The target is immunity protein 53 of a polymorphic toxin system, from Actinomycetes.

Target sequence: MIRFDLAEFAAAVHRCAPRWERAGIRWTLTFGPEYDKPAAWVDCETGDSTGHLIVWTSGEAELDTADLTTGIVHPTHYDLTGPQELHTCLDELTNRLTGTV

Starting antibody Fv, heavy and light chains: VH: DVQLQESGPSLVKPSQTLSLTCSVTGDSTRSYGESWIRKFPGNRLEYMGYVNNLGKTNYNPSLKSRISITRDTSKNQYYLDLNSVTTEDTATYYCANDIDFYWGQGTLVTVSA VL: DIVLTQSPATLSVTPGNSVSLSCRASQSLGYELHWYQQKSHESPRLLIKFTDILDSGIPSRFSGSGSGTDFTLSINSVETEDFGMYFCQQLDNDPSTFGGGTKLEIK

Co-folded model of the target and the binder:
């Protein structure tokens, strides 16, 4: 049985918040309603881009980012086996939102 | 690549204001915030503060009455003002990016009468 | 402020040997513990971000580990180009703080 703990996702998001604050990234964490496969997600935005990372209790995750200046959308799917991989997903989200500076 | 370059005077007299500029150049001109860090003689590093792309600042409490960090997004420049300097403010000053962890070359500022 | 204590202050090593550098925090850190190398007359260069993520272009002989209050930078088979100062930085709590550094020198 794989049960991904959405509280671990929330904790990982909150650990990213200082980095996002330094970048001026606005973010919102949401827990979805109870269904067969509960989920939580974080929405991030800058003036030039948006990002959405959703994680389900199954361990599936989807990262969707959009560059508003080019219109390019970049979806990525993950199959998470543990909370340590959340750092990779969140780092990817952050890097896509800010690009190289 | 993105490059950070500090500029400003290398010598400042006590009681004056130390003013430095950080210029951001390179392939991407997107700048989501910059910080200032200084290295004292003897290799001690001190984080001074940052300003983000929304104009919000966060200063080291040890400096908050003397420090101002501002930006000009049209020029991709960031500015450090440190008021009422003493010889204890002699240091190498760096601008840095805390998102991608790039540092400028640093500029030595000596505070001497 | 979170105090980062690096040890040892100086480490003399023969090239080819492996070393570990310690960074201890005065309270538990979450995520942003970063390691830098600084050679004479250069600016700091990022080696390891977020405790254990190797920065692009950094040789694989460098690695990071740790959690909570105890963090380690490891260098497997030290090369002569590796000598210099090594600093840890925390960005989890305001104000950000740095360790006092470890000087790595050739024995």
């Amino acid at each position: 049985m794989i049960r991904f703990d959405l509280a671990e996702f929330a904790a990982a998001v909150h650990r990213c918040a200082p980095r996002w604050e330094r970048a001026g990234i606005r973010w919102t964490l949401t827990f979805g309603p109870e269904y067969d496969k509960p989920a939580a997600w974080v929405d991030c935005e800058t003036g030039d881009s948006t990002g959405h990372l959703i994680v389900w209790t199954s361990g599936e995750a989807e990262l969707d980012t959009a560059d508003l200046t080019t219109g390019i959308v970049h979806p990525t799917h993950y199959d998470l086996t543990g909370p340590q991989e959340l750092h990779t997903c969140l780092d990817e989200l952050t890097n896509r939102l800010t690009g190289t500076v | 690549d993105v490059q950070l370059q500090e500029s400003g005077p290398s010598l400042v007299k006590p009681s004056q204001t130390l003013s430095l500029t950080c210029s951001v150049t390179g392939d991407s001109t997107r700048s989501y915030g910059e910080s200032w860090i200084r290295k004292f003689p003897g290799n001690r590093l001190e984080y001074m503060g940052y300003v983000n792309n929304l104009g919000k600042t966060n200063y080291n409490p040890s400096l908050k009455s003397r420090i101002s960090i501002t930006r000009d997004t049209s020029k991709n420049q960031y500015y450090l003002d440190l008021n009422s300097v003493t010889t204890e403010d002699t240091a190498t000053y760096y601008c840095a990016n805390d998102i991608d962890f790039y540092w400028g070359q640093g500029t030595l500022v000596t505070v001497s009468a | 402020d979170i105090v980062l204590t690096q040890s040892p202050a100086t480490l003399s090593v023969t090239p080819g040997n492996s070393v570990s550098l310690s960074c201890r925090a005065s309270q538990s850190l979450g995520y942003e513990l970063h390691w830098y190398q600084q050679k004479s007359h250069e600016s700091p260069r990022l080696l390891i971000k977020f405790t254990d993520i190797l920065d692009s272009g950094i040789p694989s002989r460098f690695s990071g580990s740790g959690s909570g209050t105890d963090f380690t930078l490891s260098i497997n088979s030290v090369e002569t180009e590796d000598f210099g100062m090594y600093f840890c930085q925390q960005l989890d709590n305001d104000p950000s703080t740095f360790g006092g550094g470890t000087k790595l020198e050739i024995k």

All structures here are computed, so every effect on binding is a prediction rather than a measurement.

We begin with proline in place of heavy Ile99, numbering sequentially along each chain. Predicted affinity falls sharply. Isoleucine, in CDR-H3, rests against target Arg22, Ala23 and Thr98, and its backbone hydrogen-bonds to target Arg19. With proline, no reliable binding pose emerges, perhaps because its ring constrains the loop. The starting design remains the incumbent, our best so far.

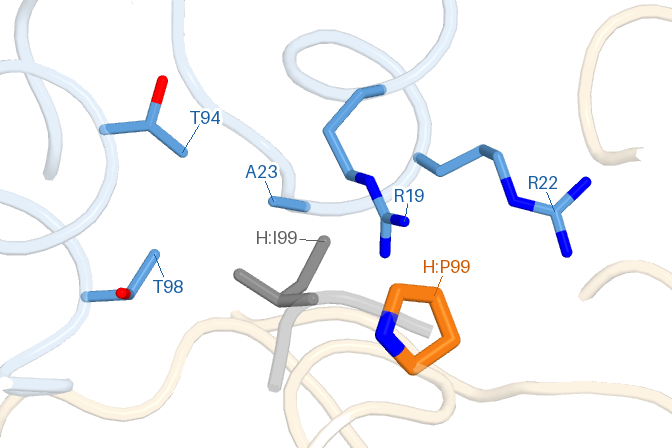
Proline in place of heavy Ile99 near target Arg19, Arg22 and Ala23, with the old side chain gray, the new one orange and target residues blue. The close-ups each come from a single predicted structure, whose polar contacts are dashed; the text counts only contacts that most of the models share.

Next comes valine in place of heavy Asn52, which scores far below the incumbent. This CDR-H2 asparagine hydrogen-bonds to the backbone of target Glu21 and lies along target Arg22, Ala23 and Gly24. Valine's side chain cannot make that bond, which may be why the pose becomes uncertain.

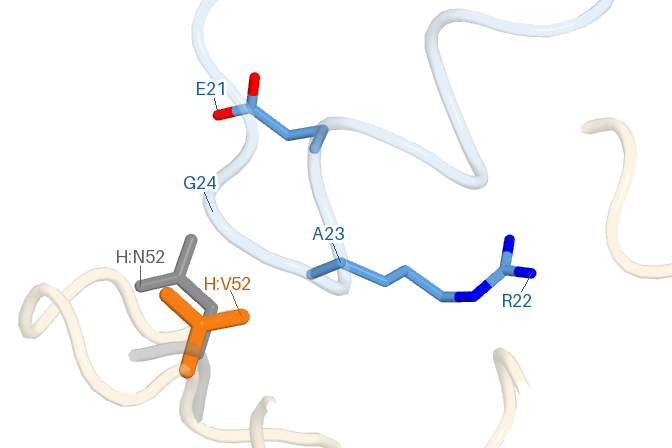
Valine in place of heavy Asn52, laid onto the earlier pose beside target Glu21 through Gly24.

Valine in place of heavy Asp100 is predicted to impair binding. The aspartate only grazes target Asn95 and Thr98, yet the variant has no dependable pose. Such faint contacts do not explain the loss.

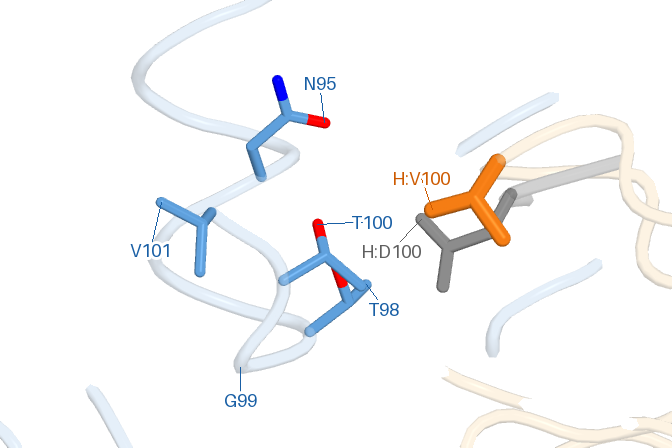
Valine in place of heavy Asp100, near target Asn95 and Thr98.

With aspartate in place of heavy Asn52, the design underperforms in silico, and its placement is again uncertain. Aspartate keeps asparagine's shape but trades a hydrogen-bond donor for a negative charge. Taken with valine, this suggests that the target backbone here favors a neutral donor.

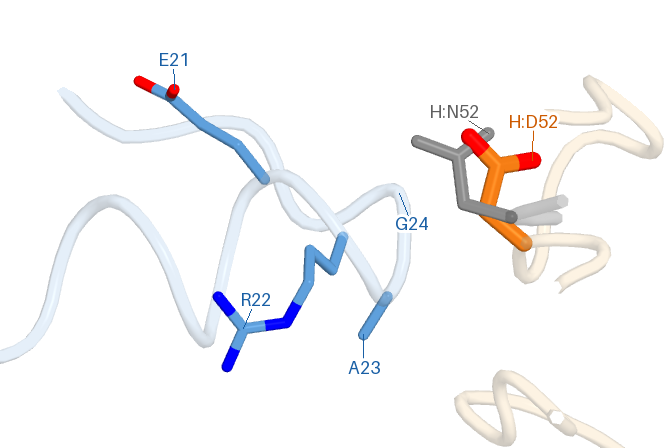
Aspartate in place of heavy Asn52, beside target Glu21 through Gly24.

Now we combine arginine in place of heavy Lys56, tyrosine in place of heavy Ile99 and asparagine in place of light Glu32. We expect a much weaker binder. Heavy Lys56 and light Glu32 form salt bridges with target Glu21 and Arg22, respectively, and heavy position 99 gains a bulky polar ring. Without a trustworthy pose, we cannot apportion the blame.

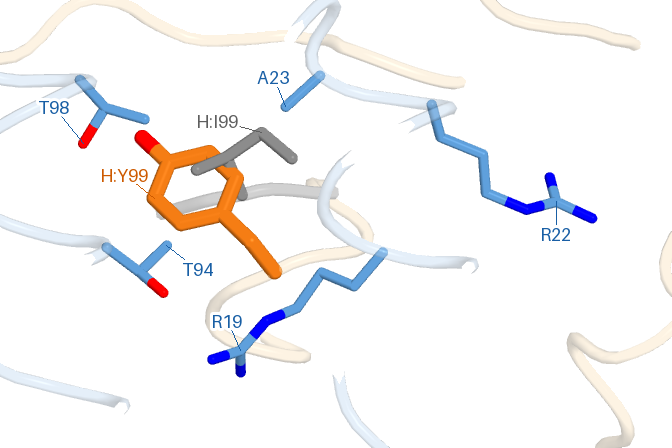
Tyrosine in place of heavy Ile99, near target Arg19, Arg22 and Ala23.

The next trial puts lysine in place of heavy Tyr102, phenylalanine in place of light Gly30 and valine in place of light Tyr31. It scores below the incumbent. Heavy position 102 has no lasting contact either way. The phenylalanine reaches target Arg15 and His87, but valine merely leans on His87, giving up tyrosine's hydrogen bond to it and its contacts with target Arg15 and Cys16. CDR-H3 also loses some contact with target Arg22.

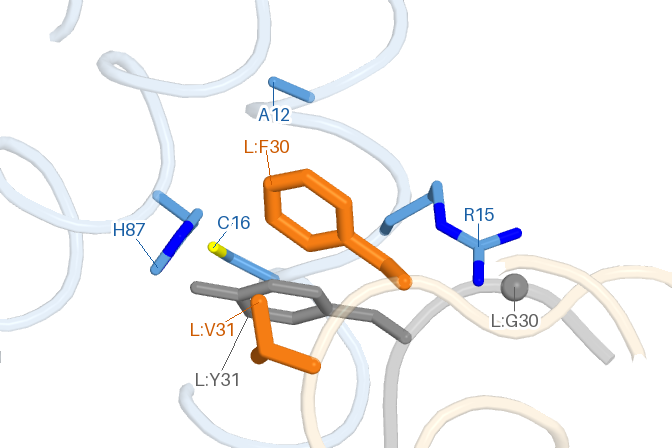
Phenylalanine in place of light Gly30 and valine in place of light Tyr31, near target Arg15, Cys16 and His87.

Take threonine in place of heavy Arg30, tryptophan in place of heavy Tyr32 and tyrosine in place of light Phe50. Predicted affinity is essentially unchanged, and the incumbent stays. The arginine's salt bridge to target Asp67 goes. Tryptophan covers the same target residues as tyrosine, Ala23, Thr46 and Thr98, without the hydrogen bond to target Asp48. Light Tyr50 adds a hydrogen bond to target Arg19 as the pose shifts, so gains and losses may cancel.

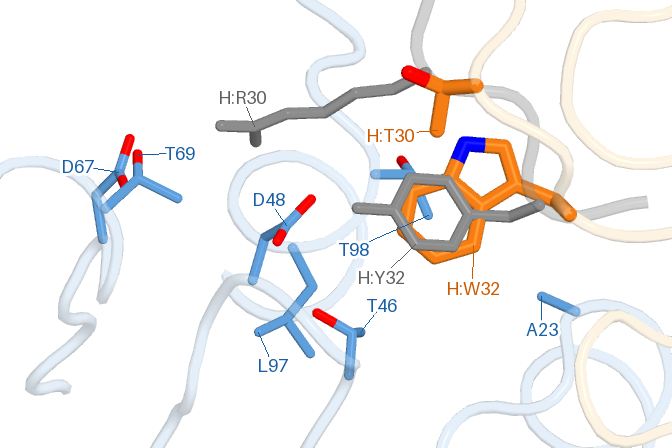
Tryptophan in place of heavy Tyr32 and threonine in place of heavy Arg30, near target Thr46, Asp48, Asp67 and Thr98.

Glycine in place of heavy Asn52, threonine in place of heavy Asp98 and asparagine in place of light Gly30 together are predicted to impair binding severely. No convincing pose remains. Light Gly30 only brushes target Arg15, so the likelier causes are the loss of the asparagine's hydrogen bond and of the aspartate's salt bridge to target Arg22.

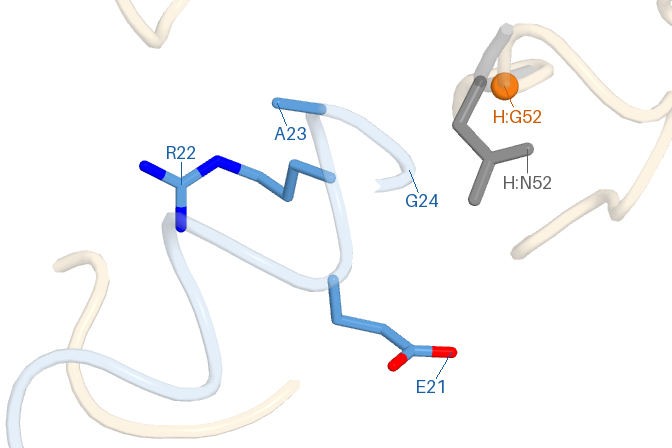
Glycine in place of heavy Asn52, laid onto the earlier pose beside target Glu21 through Gly24.

Phenylalanine in place of heavy Ile99 scores level with the incumbent and is not kept. In a shifted pose, the ring meets target Arg19, Ala23, Thr94 and Thr98, but the backbone bond to Arg19 and the contact with target Arg22 disappear. A larger nonpolar group seems tolerated, without net gain.

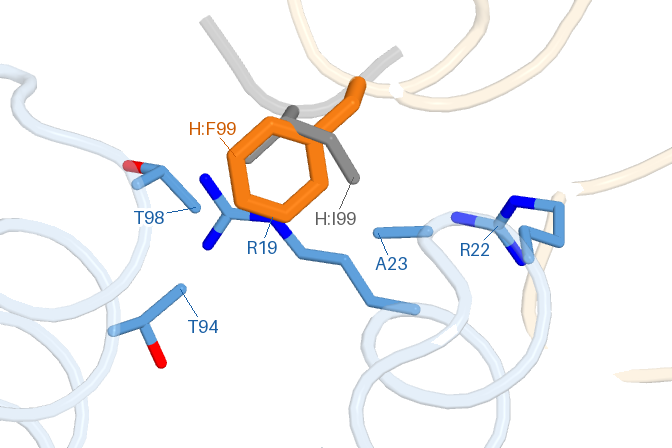
Phenylalanine in place of heavy Ile99, near target Arg19, Ala23, Thr94 and Thr98.

We turn to leucine in place of heavy Gly33, phenylalanine in place of light Leu54 and tyrosine in place of light Leu91. Predicted affinity rises, and this becomes the incumbent. Where glycine hardly reaches target Arg22, leucine nestles against it and target Ala23, plausibly filling empty space, though no variant tests that alone. Light Tyr91 keeps contact with Arg22 but loses a backbone bond, and light Phe54 makes no persistent contact. Heavy Asn52 now bonds to the backbone of target Arg22 instead of Glu21.

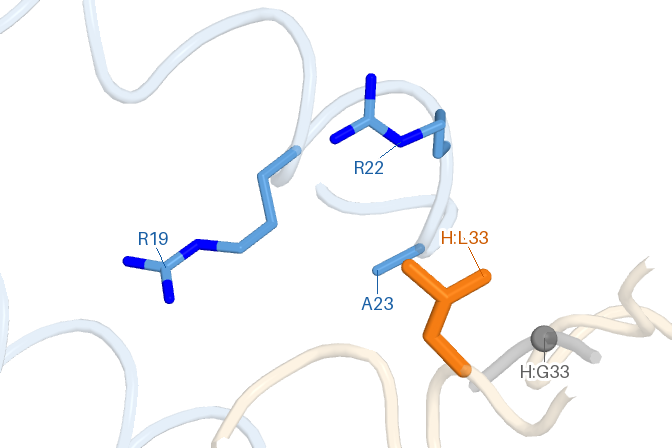
Leucine in place of heavy Gly33, near target Arg19, Arg22 and Ala23.

On that background, we try histidine in place of heavy Arg30, phenylalanine in place of heavy Leu33 and isoleucine in place of heavy Asn52. The variant underperforms badly in silico, with no clear pose. It removes the arginine's salt bridge to target Asp67 and its bonds to the target backbone, enlarges the residue against target Ala23, and again discards the asparagine's donor. Any of these could contribute.

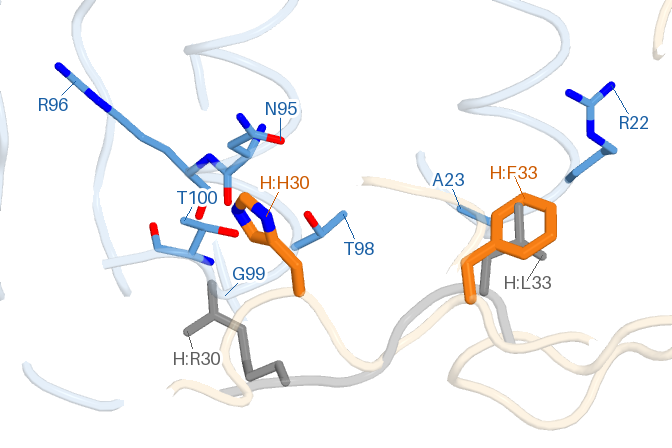
Histidine in place of heavy Arg30 and phenylalanine in place of heavy Leu33, laid onto the earlier pose near target Arg22, Ala23 and Thr98.

Leucine in place of heavy Ile99, paired with glutamate in place of light Asp94, is predicted to improve binding, and both carry forward. Leucine keeps the backbone bond to target Arg19 and contact with target Thr94, while exchanging target Thr98 for Ala23 and Ile25. Its different branching may suit this nonpolar patch. The longer glutamate just reaches target Arg22, and either mutation could be responsible.

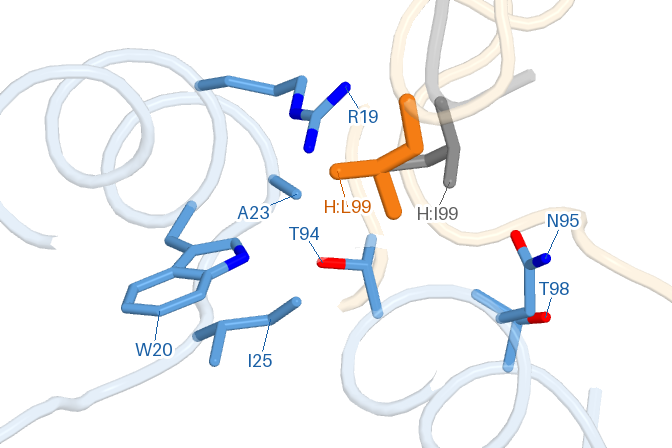
Leucine in place of heavy Ile99, near target Arg19, Ala23, Ile25 and Thr94.

Then come phenylalanine in place of heavy Tyr32, isoleucine in place of light Leu29 and leucine in place of light Asp92. This design outperforms the incumbent in silico and replaces it. Phenylalanine still lies against target Thr46 and Thr98 but gives up tyrosine's hydrogen bonds, and neither light position makes a stable contact. Elsewhere, light Glu32 loses its salt bridge to target Arg22, while CDR-L2 gains contacts with target Gln84 and His87. The benefit may therefore be indirect.

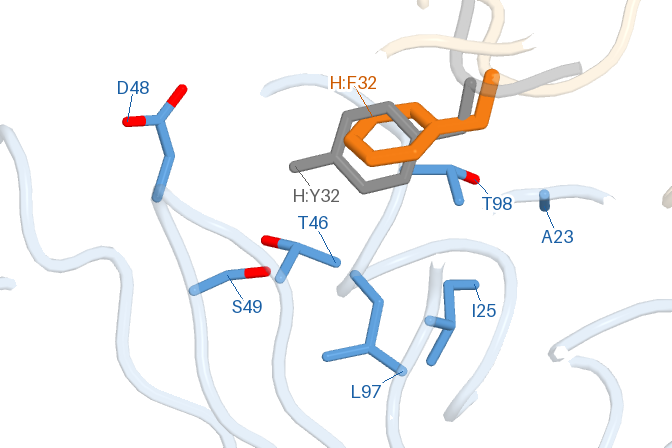
Phenylalanine in place of heavy Tyr32, near target Thr46, Leu97 and Thr98.

With tryptophan in place of heavy Ser28 and phenylalanine in place of light Tyr31, we expect a weaker binder. Serine skims target Thr98 through Thr100, and tryptophan only skims target Asn95. At light position 31, either ring sits against target Arg15. The contacts offer no clear reason for the drop.

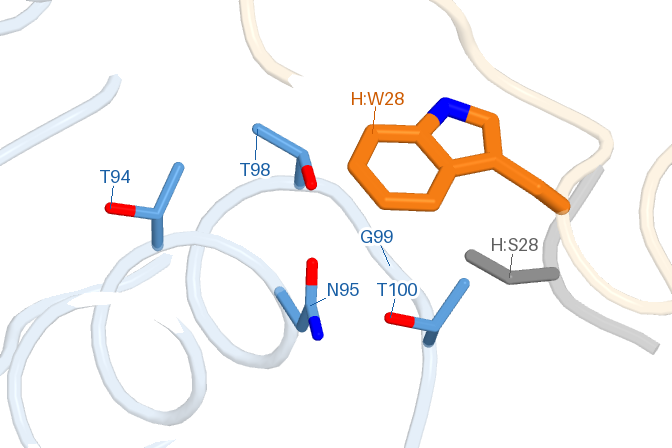
Tryptophan in place of heavy Ser28, near target Asn95, Thr98 and Gly99.

Consider phenylalanine in place of heavy Arg30, tyrosine in place of heavy Leu99 and leucine in place of light Ile53. Predicted affinity falls steeply, and the pose is unresolved. The arginine's salt bridge, now to target Asp48, is removed, and the side chain against target Gln84 and His87 is reshaped. Tyrosine at heavy 99 has twice accompanied a large loss, though never alone.

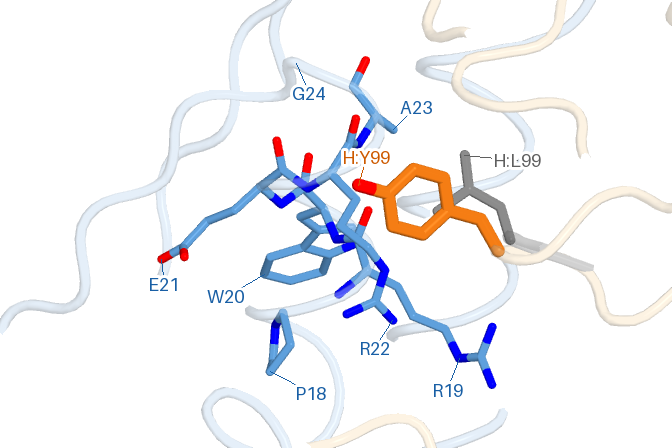
Tyrosine in place of heavy Leu99, laid onto the earlier pose near target Arg19, Arg22 and Ala23.

Methionine in place of heavy Leu99, tyrosine in place of heavy Phe101 and histidine in place of light Tyr31 score far below the incumbent. Yet each gains a hydrogen bond: the methionine backbone and the tyrosine to target Arg19, the histidine to target Arg15. Meanwhile, Arg15 loses a salt bridge with light Asp52 and a bond to the backbone of light Phe50. Those losses may matter, and added hydrogen bonds clearly need not improve the prediction.

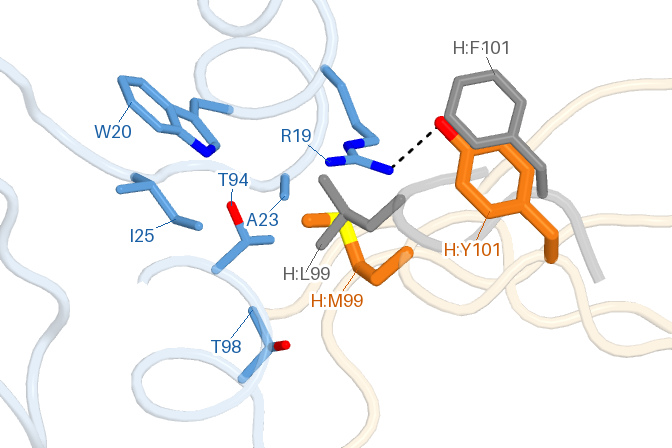
Methionine in place of heavy Leu99 and tyrosine in place of heavy Phe101, near target Arg19, Ala23 and Thr98.

Aspartate in place of light Glu32 is predicted to improve binding and is kept. Glutamate by now only grazes target Arg15, and aspartate has no consistent contact. However, heavy Leu33 and light Tyr91 gain contact with target Arg19, and the backbone of light Leu92 bonds to target Arg22. The shorter side chain may let its neighbors settle closer.

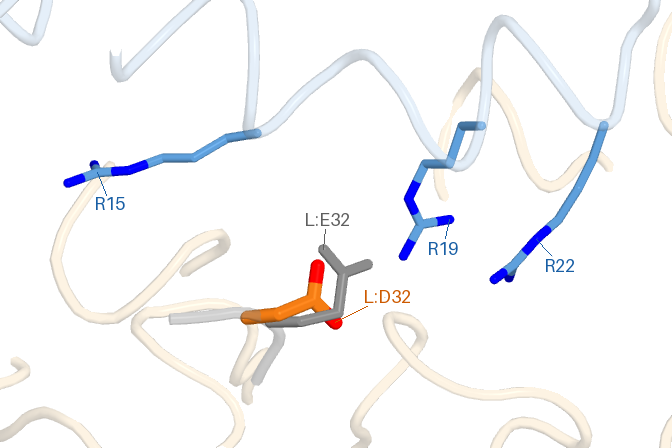
Aspartate in place of light Glu32, with target Arg15, Arg19 and Arg22.

That design is the overall best, with a confidently modelled interface, and is expected to be a much stronger binder than the start. It carries heavy Phe32, Leu33 and Leu99, and light Ile29, Asp32, Phe54, Tyr91, Leu92 and Glu94.

Final sequence: VH: DVQLQESGPSLVKPSQTLSLTCSVTGDSTRSFLESWIRKFPGNRLEYMGYVNNLGKTNYNPSLKSRISITRDTSKNQYYLDLNSVTTEDTATYYCANDLDFYWGQGTLVTVSA VL: DIVLTQSPATLSVTPGNSVSLSCRASQSIGYDLHWYQQKSHESPRLLIKFTDIFDSGIPSRFSGSGSGTDFTLSINSVETEDFGMYFCQQYLNEPSTFGGGTKLEIK

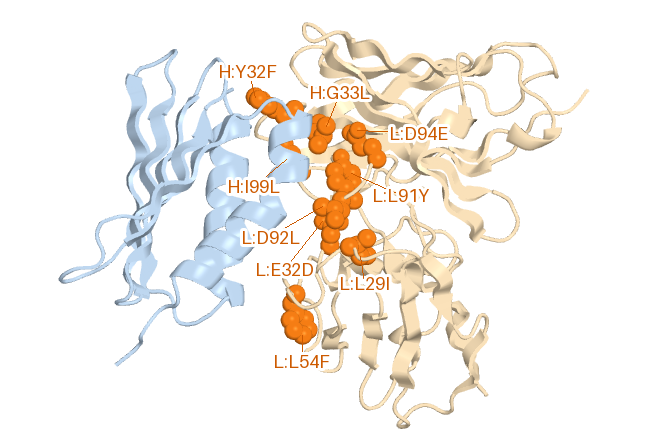
The final complex, with the target pale blue, the binder pale orange and side chains that differ from the start as orange spheres.

So what does this target want? The predictions favor surrounding its helical Arg19, Arg22 and Ala23 with leucines at heavy 33 and 99 and aromatic rings at heavy 50, heavy 101 and light 91. Polar partners complete that core: heavy Asn52 bonds to the Arg22 backbone, light Glu94 pairs with its charge, and light His34 and the heavy Asp98 backbone bond to Arg19.

On one flank, they favor an aromatic ring at heavy 32 against target Thr46 and Thr98. On the other, light Tyr31, Phe50 and Ile53 cover target Arg15, Gln84 and His87, while light Lys49 pairs with target Asp91. At light 32, the shorter acid is preferred.

They disfavor replacing heavy Asn52, putting proline at heavy 99 or putting valine at heavy 100. Tyrosine or methionine at heavy 99 and replacements for light Tyr31 also warrant caution, although that evidence comes only from combined mutations.